A minibinder against ribonuclease VapC

The starting design was a 75-residue minibinder that lay against a mostly helical face of ribonuclease VapC, from an Omnitrophica bacterium.

The target sequence: MSAIVIDASVAVKWFLPEIHAEAAGRVLKSRRKLLAPDLIWAEIGNTLWKKNLRREITLKESHEILQDFLRFPLHICSSKALLNTAWSLAIQHNISVYDSLYLALAIGSDCCLITADRKFYESLRGKAIGKKVVWVEDAK

The starting binder sequence: QKKRSFRSYRMSPNFRDILLEVIREQGDKETKLSWLNFYIAVFLGNEDVEITEEDLAKFPNVDEIIKYVESLPEQ

A model of the two together, with the target as the first chain:
């Protein structure tokens, strides 16, 4: 079974009717093994916190989504195990260590990172490492 | 349907249906069980049931397992 790395920008779209939700659903339907660094849990929490702050979802809704997300069967890799590679990528490509953890996992697992974060995706265009990053609407 | 999602939030319209297709078509038993147990907890609201590989062998397909779980008494 092939694998992919996903980030919070994709995973949230399974739980909420946002733009690109259909494309995120197709990623799920591919039945590929879903990988993420353990940082993803904090990123989901932060995303839900922001949505509640902006009144896009209620506190009750945000808590329910968080609990359901914690049950989601992702294959989690330790950020500690990824950190040396992520640090090197961050220095080499001038990207955050946080984003570099996702890239490190994709490289180490010899697969792509699927993202719905336009700014992150665009920041890597033209770089060799950007070949590992696929825009959610372009994923197969 | 006696058991429904007890969630107040509005899910993406297709998530439940997509997940069922993933579960039905999943060839890897470990992955299938993980997704099936997620479905049971989240969409059927039953956190007391865990489907095992042995259970998977007892039923002709995932839909019959879901019907079985839906038929269980509520706590």
């Amino acid at each position: 079974m092939s694998a992919i790395v996903i980030d919070a920008s994709v995973a949230v779209k399974w739980f909420l009717p946002e733009i690109h939700a259909e494309a995120a659903g197709r990623v799920l339907k591919s039945r590929r093994k879903l990988l993420a660094p353990d940082l993803i849990w904090a990123e989901i929490g932060n995303t839900l916190w922001k949505k509640n702050l902006r009144r896009e979802i209620t506190l009750k809704e945000s808590h329910e989504i968080l609990q359901d997300f914690l049950r989601f069967p992702l294959h989690i890799c330790s950020s500690k195990a990824l950190l040396n590679t992520a640090w090197s990528l961050a220095i080499q490509h001038n990207i955050s260590v946080y984003d570099s953890l996702y890239l490190a996992l994709a490289i180490g697992s010899d697969c792509c990172l699927i993202t719905a974060d336009r700014k992150f995706y665009e920041s890597l265009r033209g770089k060799a490492i950007g070949k590992k990053v696929v825009w959610v609407e372009d994923a197969k | 349907q006696k058991k429904r999602s007890f969630r107040s939030y509005r899910m993406s319209p297709n998530f439940r249906d997509i997940l069922l297709e993933v579960i039905r078509e999943q060839g890897d038993k470990e992955t299938k069980l993980s997704w099936l147990n997620f479905y049971i907890a989240v969409f059927l609201g039953n956190e007391d049931v865990e489907i095992t590989e042995e259970d998977l062998a007892k039923f002709p397909n995932v839909d019959e397992i879901i019907k079985y779980v839906e038929s269980l008494p509520e706590q």

An early binder loop placed Arg7, Ser8 and Tyr9 along the target helix running through Lys60 to Asp68. Two binder helices, bearing Phe15, Ile18, Trp35 and Phe38, covered a hydrophobic patch around the target's Phe15, Leu28, Phe72 and Pro73. The structures and outcomes here are predictions from a structural model, plausible but never measured. Each design made one edit to the template, meaning the best binder so far.

The Val42His variant was predicted to bind far worse than the template. In the binder's second helix, valine had rested against the target's Asp68, and with histidine the model could not place the binder reliably. The larger, polar ring may not have fitted there.

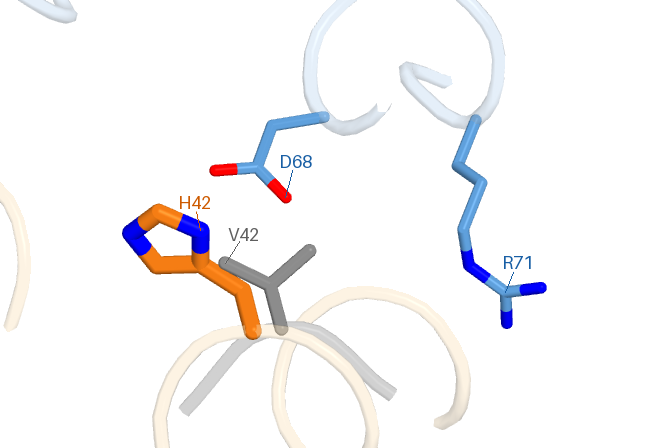
Val42His near the target's Asp68 and Arg71, with the old side chain gray, the new one orange and target residues blue. Only one of the repeated predictions is pictured each time, with dashes for its possible hydrogen bonds; the description keeps to bonds found in a majority of the models.

There was reason to expect that Phe15Leu, in the first helix, left binding about the same. Phenylalanine had touched the target's Trp14, Phe15, Leu28 and Phe72, whereas leucine reached only Trp14, and the binder's Glu47 came near the like-charged target Asp68. The contacts did not explain why this cost so little.

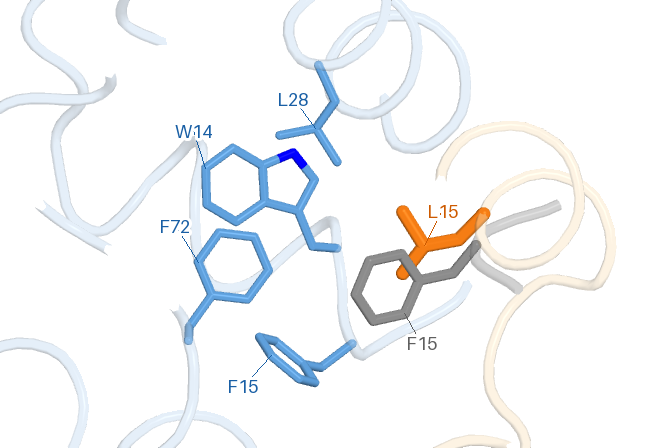
Phe15Leu with the target's Trp14, Phe15, Leu28 and Phe72.

With Arg7Lys, predicted binding held steady. Lysine in this loop packed less against the target's Asp68 but kept the salt bridge, suggesting that either positive side chain could serve.

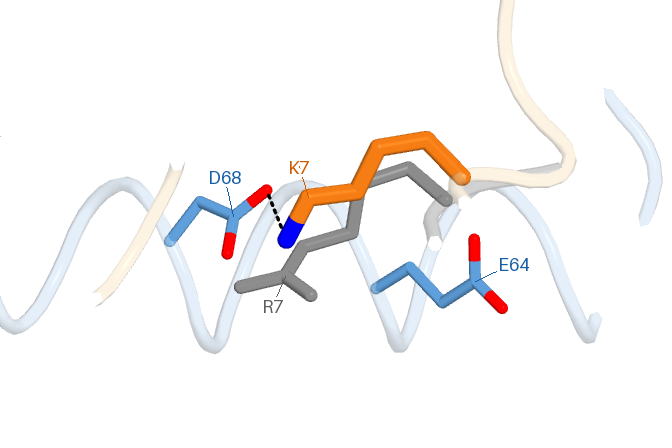
Arg7Lys with the target's Glu64 and Asp68.

Phe38Arg sharply weakened the modelled affinity. From the second helix, the ring had nestled among the target's Phe15, Arg71, Phe72 and Pro73, while the arginine design found no dependable placement. A charge was probably a poor substitute on this largely hydrophobic surface.

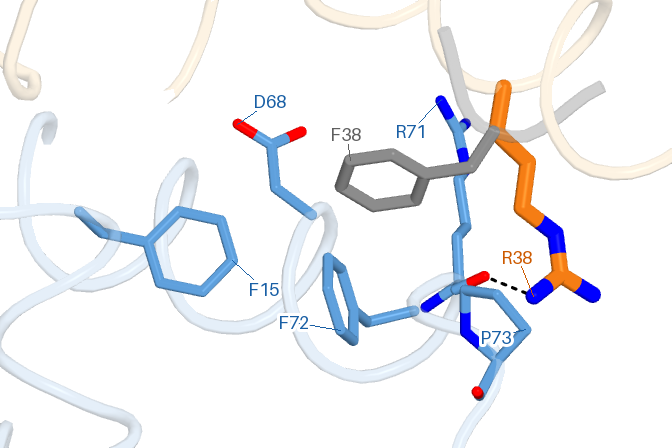
Phe38Arg with the target's Phe15, Asp68, Arg71, Phe72 and Pro73.

The prediction placed Glu25Arg level with the template. This first-helix residue still touched the target's Arg31, but a salt bridge became a pairing of like charges, and the binder's Ile18 lost contact with target Leu28. The bridge apparently contributed little.

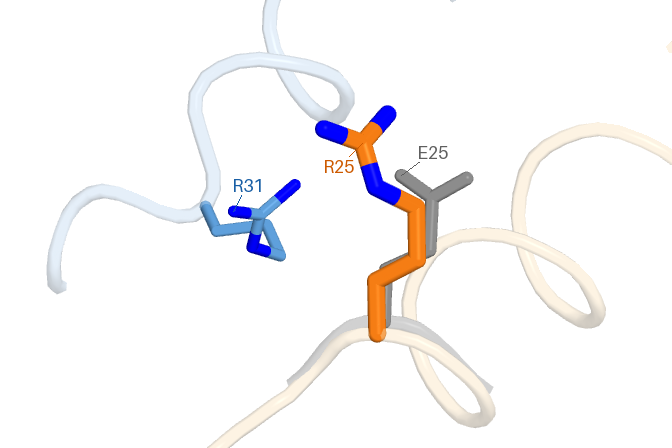
Glu25Arg beside the target's Arg31.

Against the template, Trp35Tyr was computed to bind far more strongly. Tryptophan in the second helix had contacted the target's Leu28, Leu34, Phe72 and Pro73, and tyrosine kept all but Leu34. The smaller ring may have seated more comfortably, though the contacts alone did not account for the gain. This design became the template.

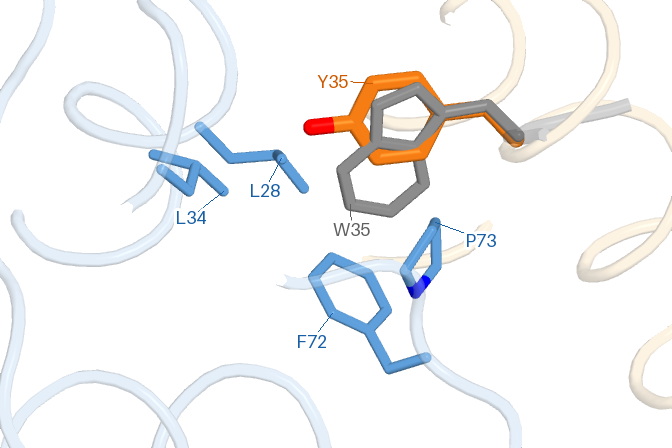
Trp35Tyr with the target's Leu28, Leu34, Phe72 and Pro73.

The Met11Ala variant was predicted to bind better. Methionine in the early loop had only grazed the target's Phe15, Pro17 and Asp68, and alanine just brushed Trp14 and Phe15. Nearby, however, the backbone of binder Tyr9 gained a hydrogen bond to target Glu64, and binder Ser12 formed a backbone-to-backbone bond with target Trp14. Removing bulk perhaps let the loop settle. The edit joined Tyr35 in the template.

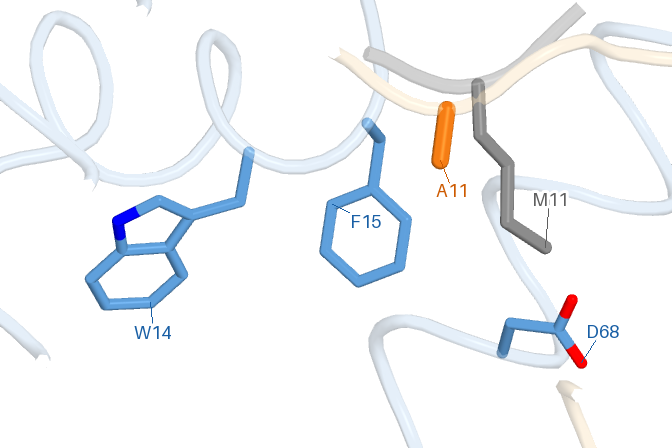
Met11Ala with the target's Trp14, Phe15 and Asp68.

Arg10Lys was expected to make binding neither stronger nor weaker. Both side chains at this loop position merely skimmed the target's Phe15, Leu16 and Pro17, so there was probably little to gain or lose.

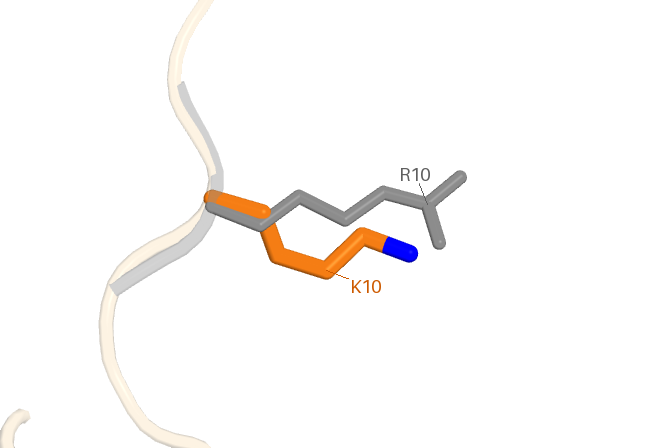
Arg10Lys, with no target residue close enough to be drawn.

With Ser12Ala, modelled binding stayed about where it was. The loop serine had hydrogen-bonded to the target backbone at Lys13, Trp14 and Leu16. Alanine, lacking the hydroxyl, kept only the backbone-to-backbone bond and packing with Trp14, which appeared to be enough.

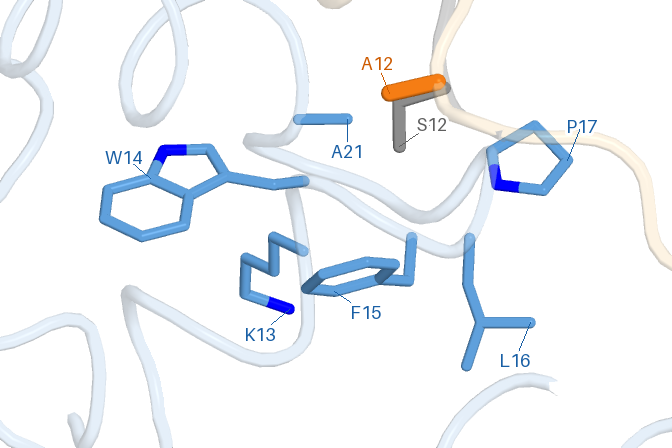
Ser12Ala with the target's Lys13, Trp14, Phe15, Leu16, Pro17 and Ala21.

Ser34Gly left the predicted affinity essentially unchanged. Contact between this second-helix position and the target's Pro73 faded, and binder Tyr9 lost its backbone hydrogen bond to target Glu64. Neither seemed essential, which also cautioned against crediting that bond alone for the Met11Ala result.

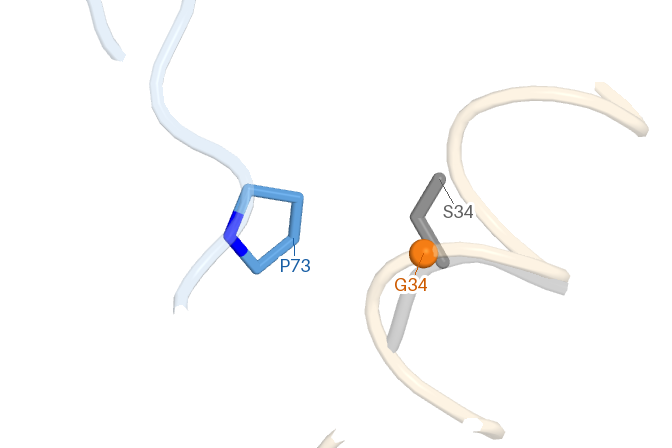
Ser34Gly beside the target's Pro73.

The model put Asn14Gly on a par with the template. Neither residue, in the loop just before the first helix, made lasting contact with the target, which probably explained the indifference.

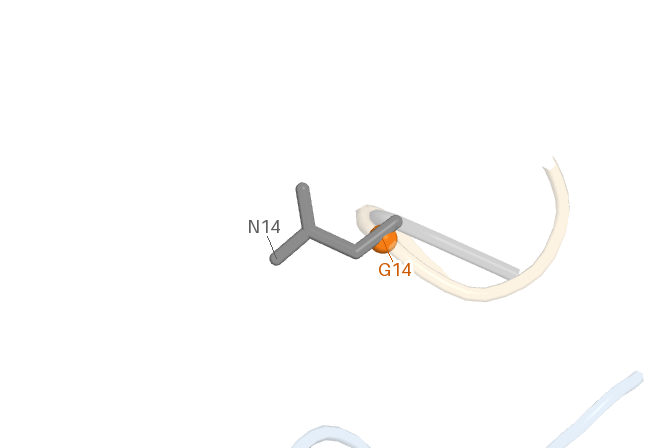
Asn14Gly, with no target residue close enough to be drawn.

Compared with the template, Tyr9Ile was predicted to be far weaker. Tyrosine had reached from the loop to the target's Phe15, Glu61, Glu64, Ile65 and Asp68, hydrogen-bonding to Asp68 and, through its backbone, to Glu64. Isoleucine made only glancing contact with Pro17 and Ile65. The binder's Ser8 also lost its hydrogen bonds to Glu64, and its Arg7 left the vicinity of target Arg71. The ring and hydroxyl had apparently anchored the whole loop.

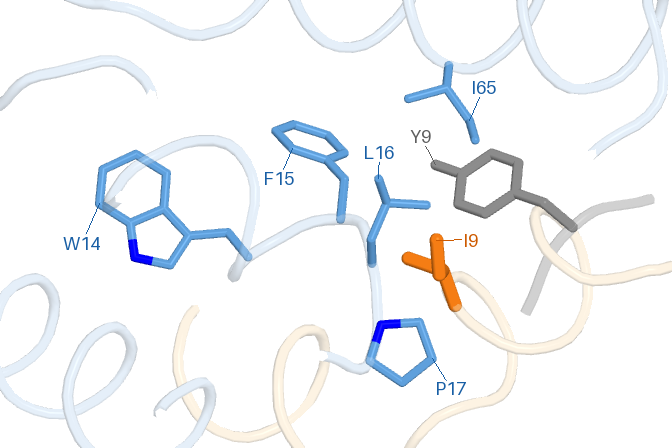
Tyr9Ile, with the old binder laid onto the new pose, near the target's Trp14, Phe15, Leu16, Pro17 and Ile65.

The Phe15Met variant was computed to bind worse. Methionine kept the target's Trp14 and Leu28 but lost its Phe15 and Phe72, while binder Glu21 picked up target Lys29. Lost aromatic contact could not be the whole reason, since leucine had lost it too and held level, albeit on an earlier template.

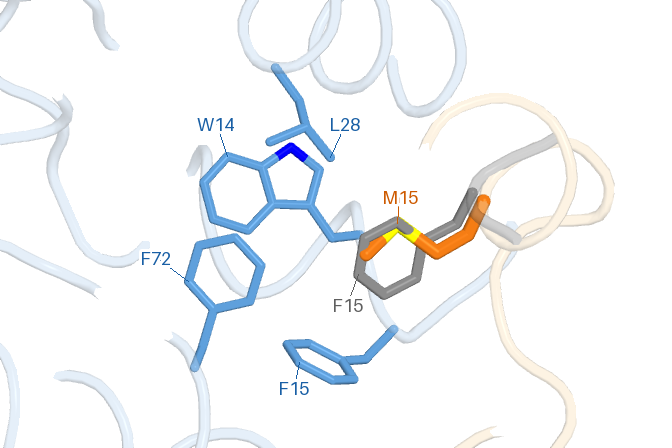
Phe15Met with the target's Trp14, Phe15, Leu28 and Phe72.

There was reason to expect much weaker binding from Phe15Glu. Where phenylalanine had sat among the target's Trp14, Phe15, Leu28 and Phe72, glutamate left the model unsure of the complex altogether. Burying a carboxylate among those hydrophobic side chains was likely costly.

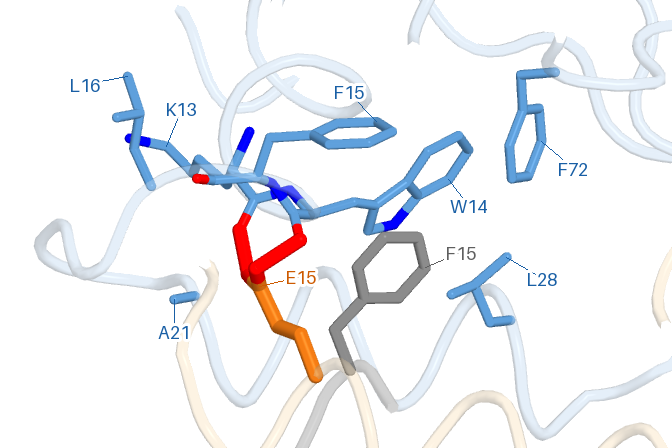
Phe15Glu with the target's Lys13, Trp14, Phe15, Leu16, Ala21, Leu28 and Phe72.

With Phe38Glu, predicted binding weakened. The ring's contacts with the target's Phe15, Arg71, Phe72 and Pro73 disappeared, glutamate found no stable partner, and the binder sat differently. Taken with the arginine result, this suggested a site that preferred a hydrophobic group to a charge of either sign.

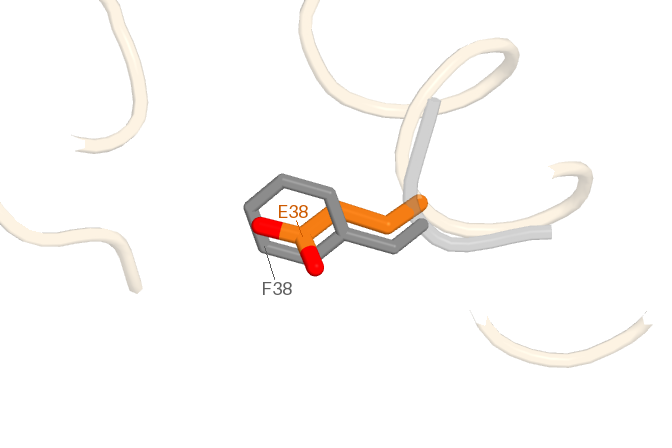
Phe38Glu, with the old binder laid onto the new pose and no target residue close enough to be drawn.

Thr31Glu improved the modelled affinity. Threonine in the second helix had scarcely reached the target's Met1, whereas glutamate lay against Met1 and His75 and hydrogen-bonded to the histidine. The binder's Arg7 and Glu21 also gained contact with the target's Glu64 and Lys29, respectively. The longer side chain seemed to extend the interface at its edge, and the edit was kept.

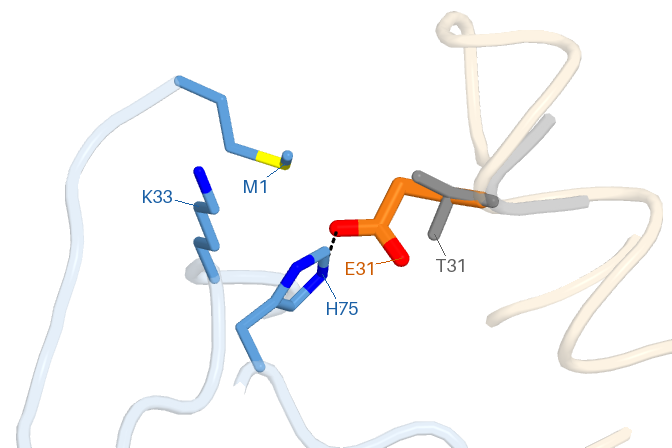
Thr31Glu with the target's Met1, Lys33 and His75.

That design, carrying Met11Ala, Thr31Glu and Trp35Tyr, was the best overall. It had a confidently modelled interface and was predicted to bind far better than the start.

The final binder sequence: QKKRSFRSYRASPNFRDILLEVIREQGDKEEKLSYLNFYIAVFLGNEDVEITEEDLAKFPNVDEIIKYVESLPEQ

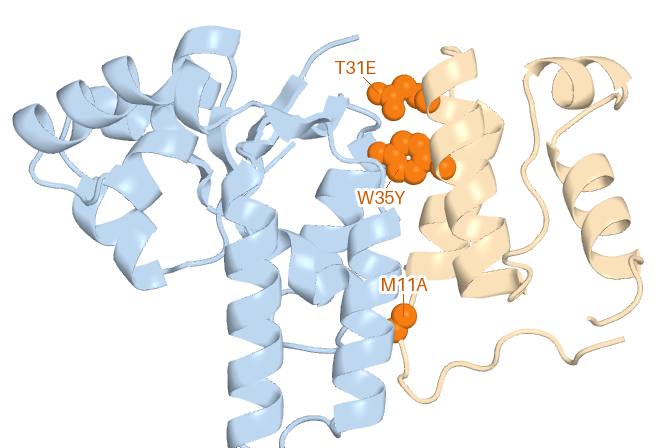
The whole final complex, with the target pale blue, the binder pale orange and side chains that differ from the start as orange spheres.

So what did this target want? The predictions favored a hydrophobic center against its Phe15, Leu28, Phe72 and Pro73, supplied by the binder's Phe15, Phe38 and Tyr35, with tyrosine much preferred to tryptophan at 35. They favored Tyr9 as the loop's anchor beside target Glu64 and Asp68, a small residue at binder position 11, and a glutamate at 31 to reach target His75. Binder positions 7, 10, 12, 14, 25 and 34 tolerated the substitutions tried, as did position 15 with leucine. The predictions argued against glutamate or methionine at 15, either charge at 38, isoleucine at 9, and histidine in place of the compact valine at 42.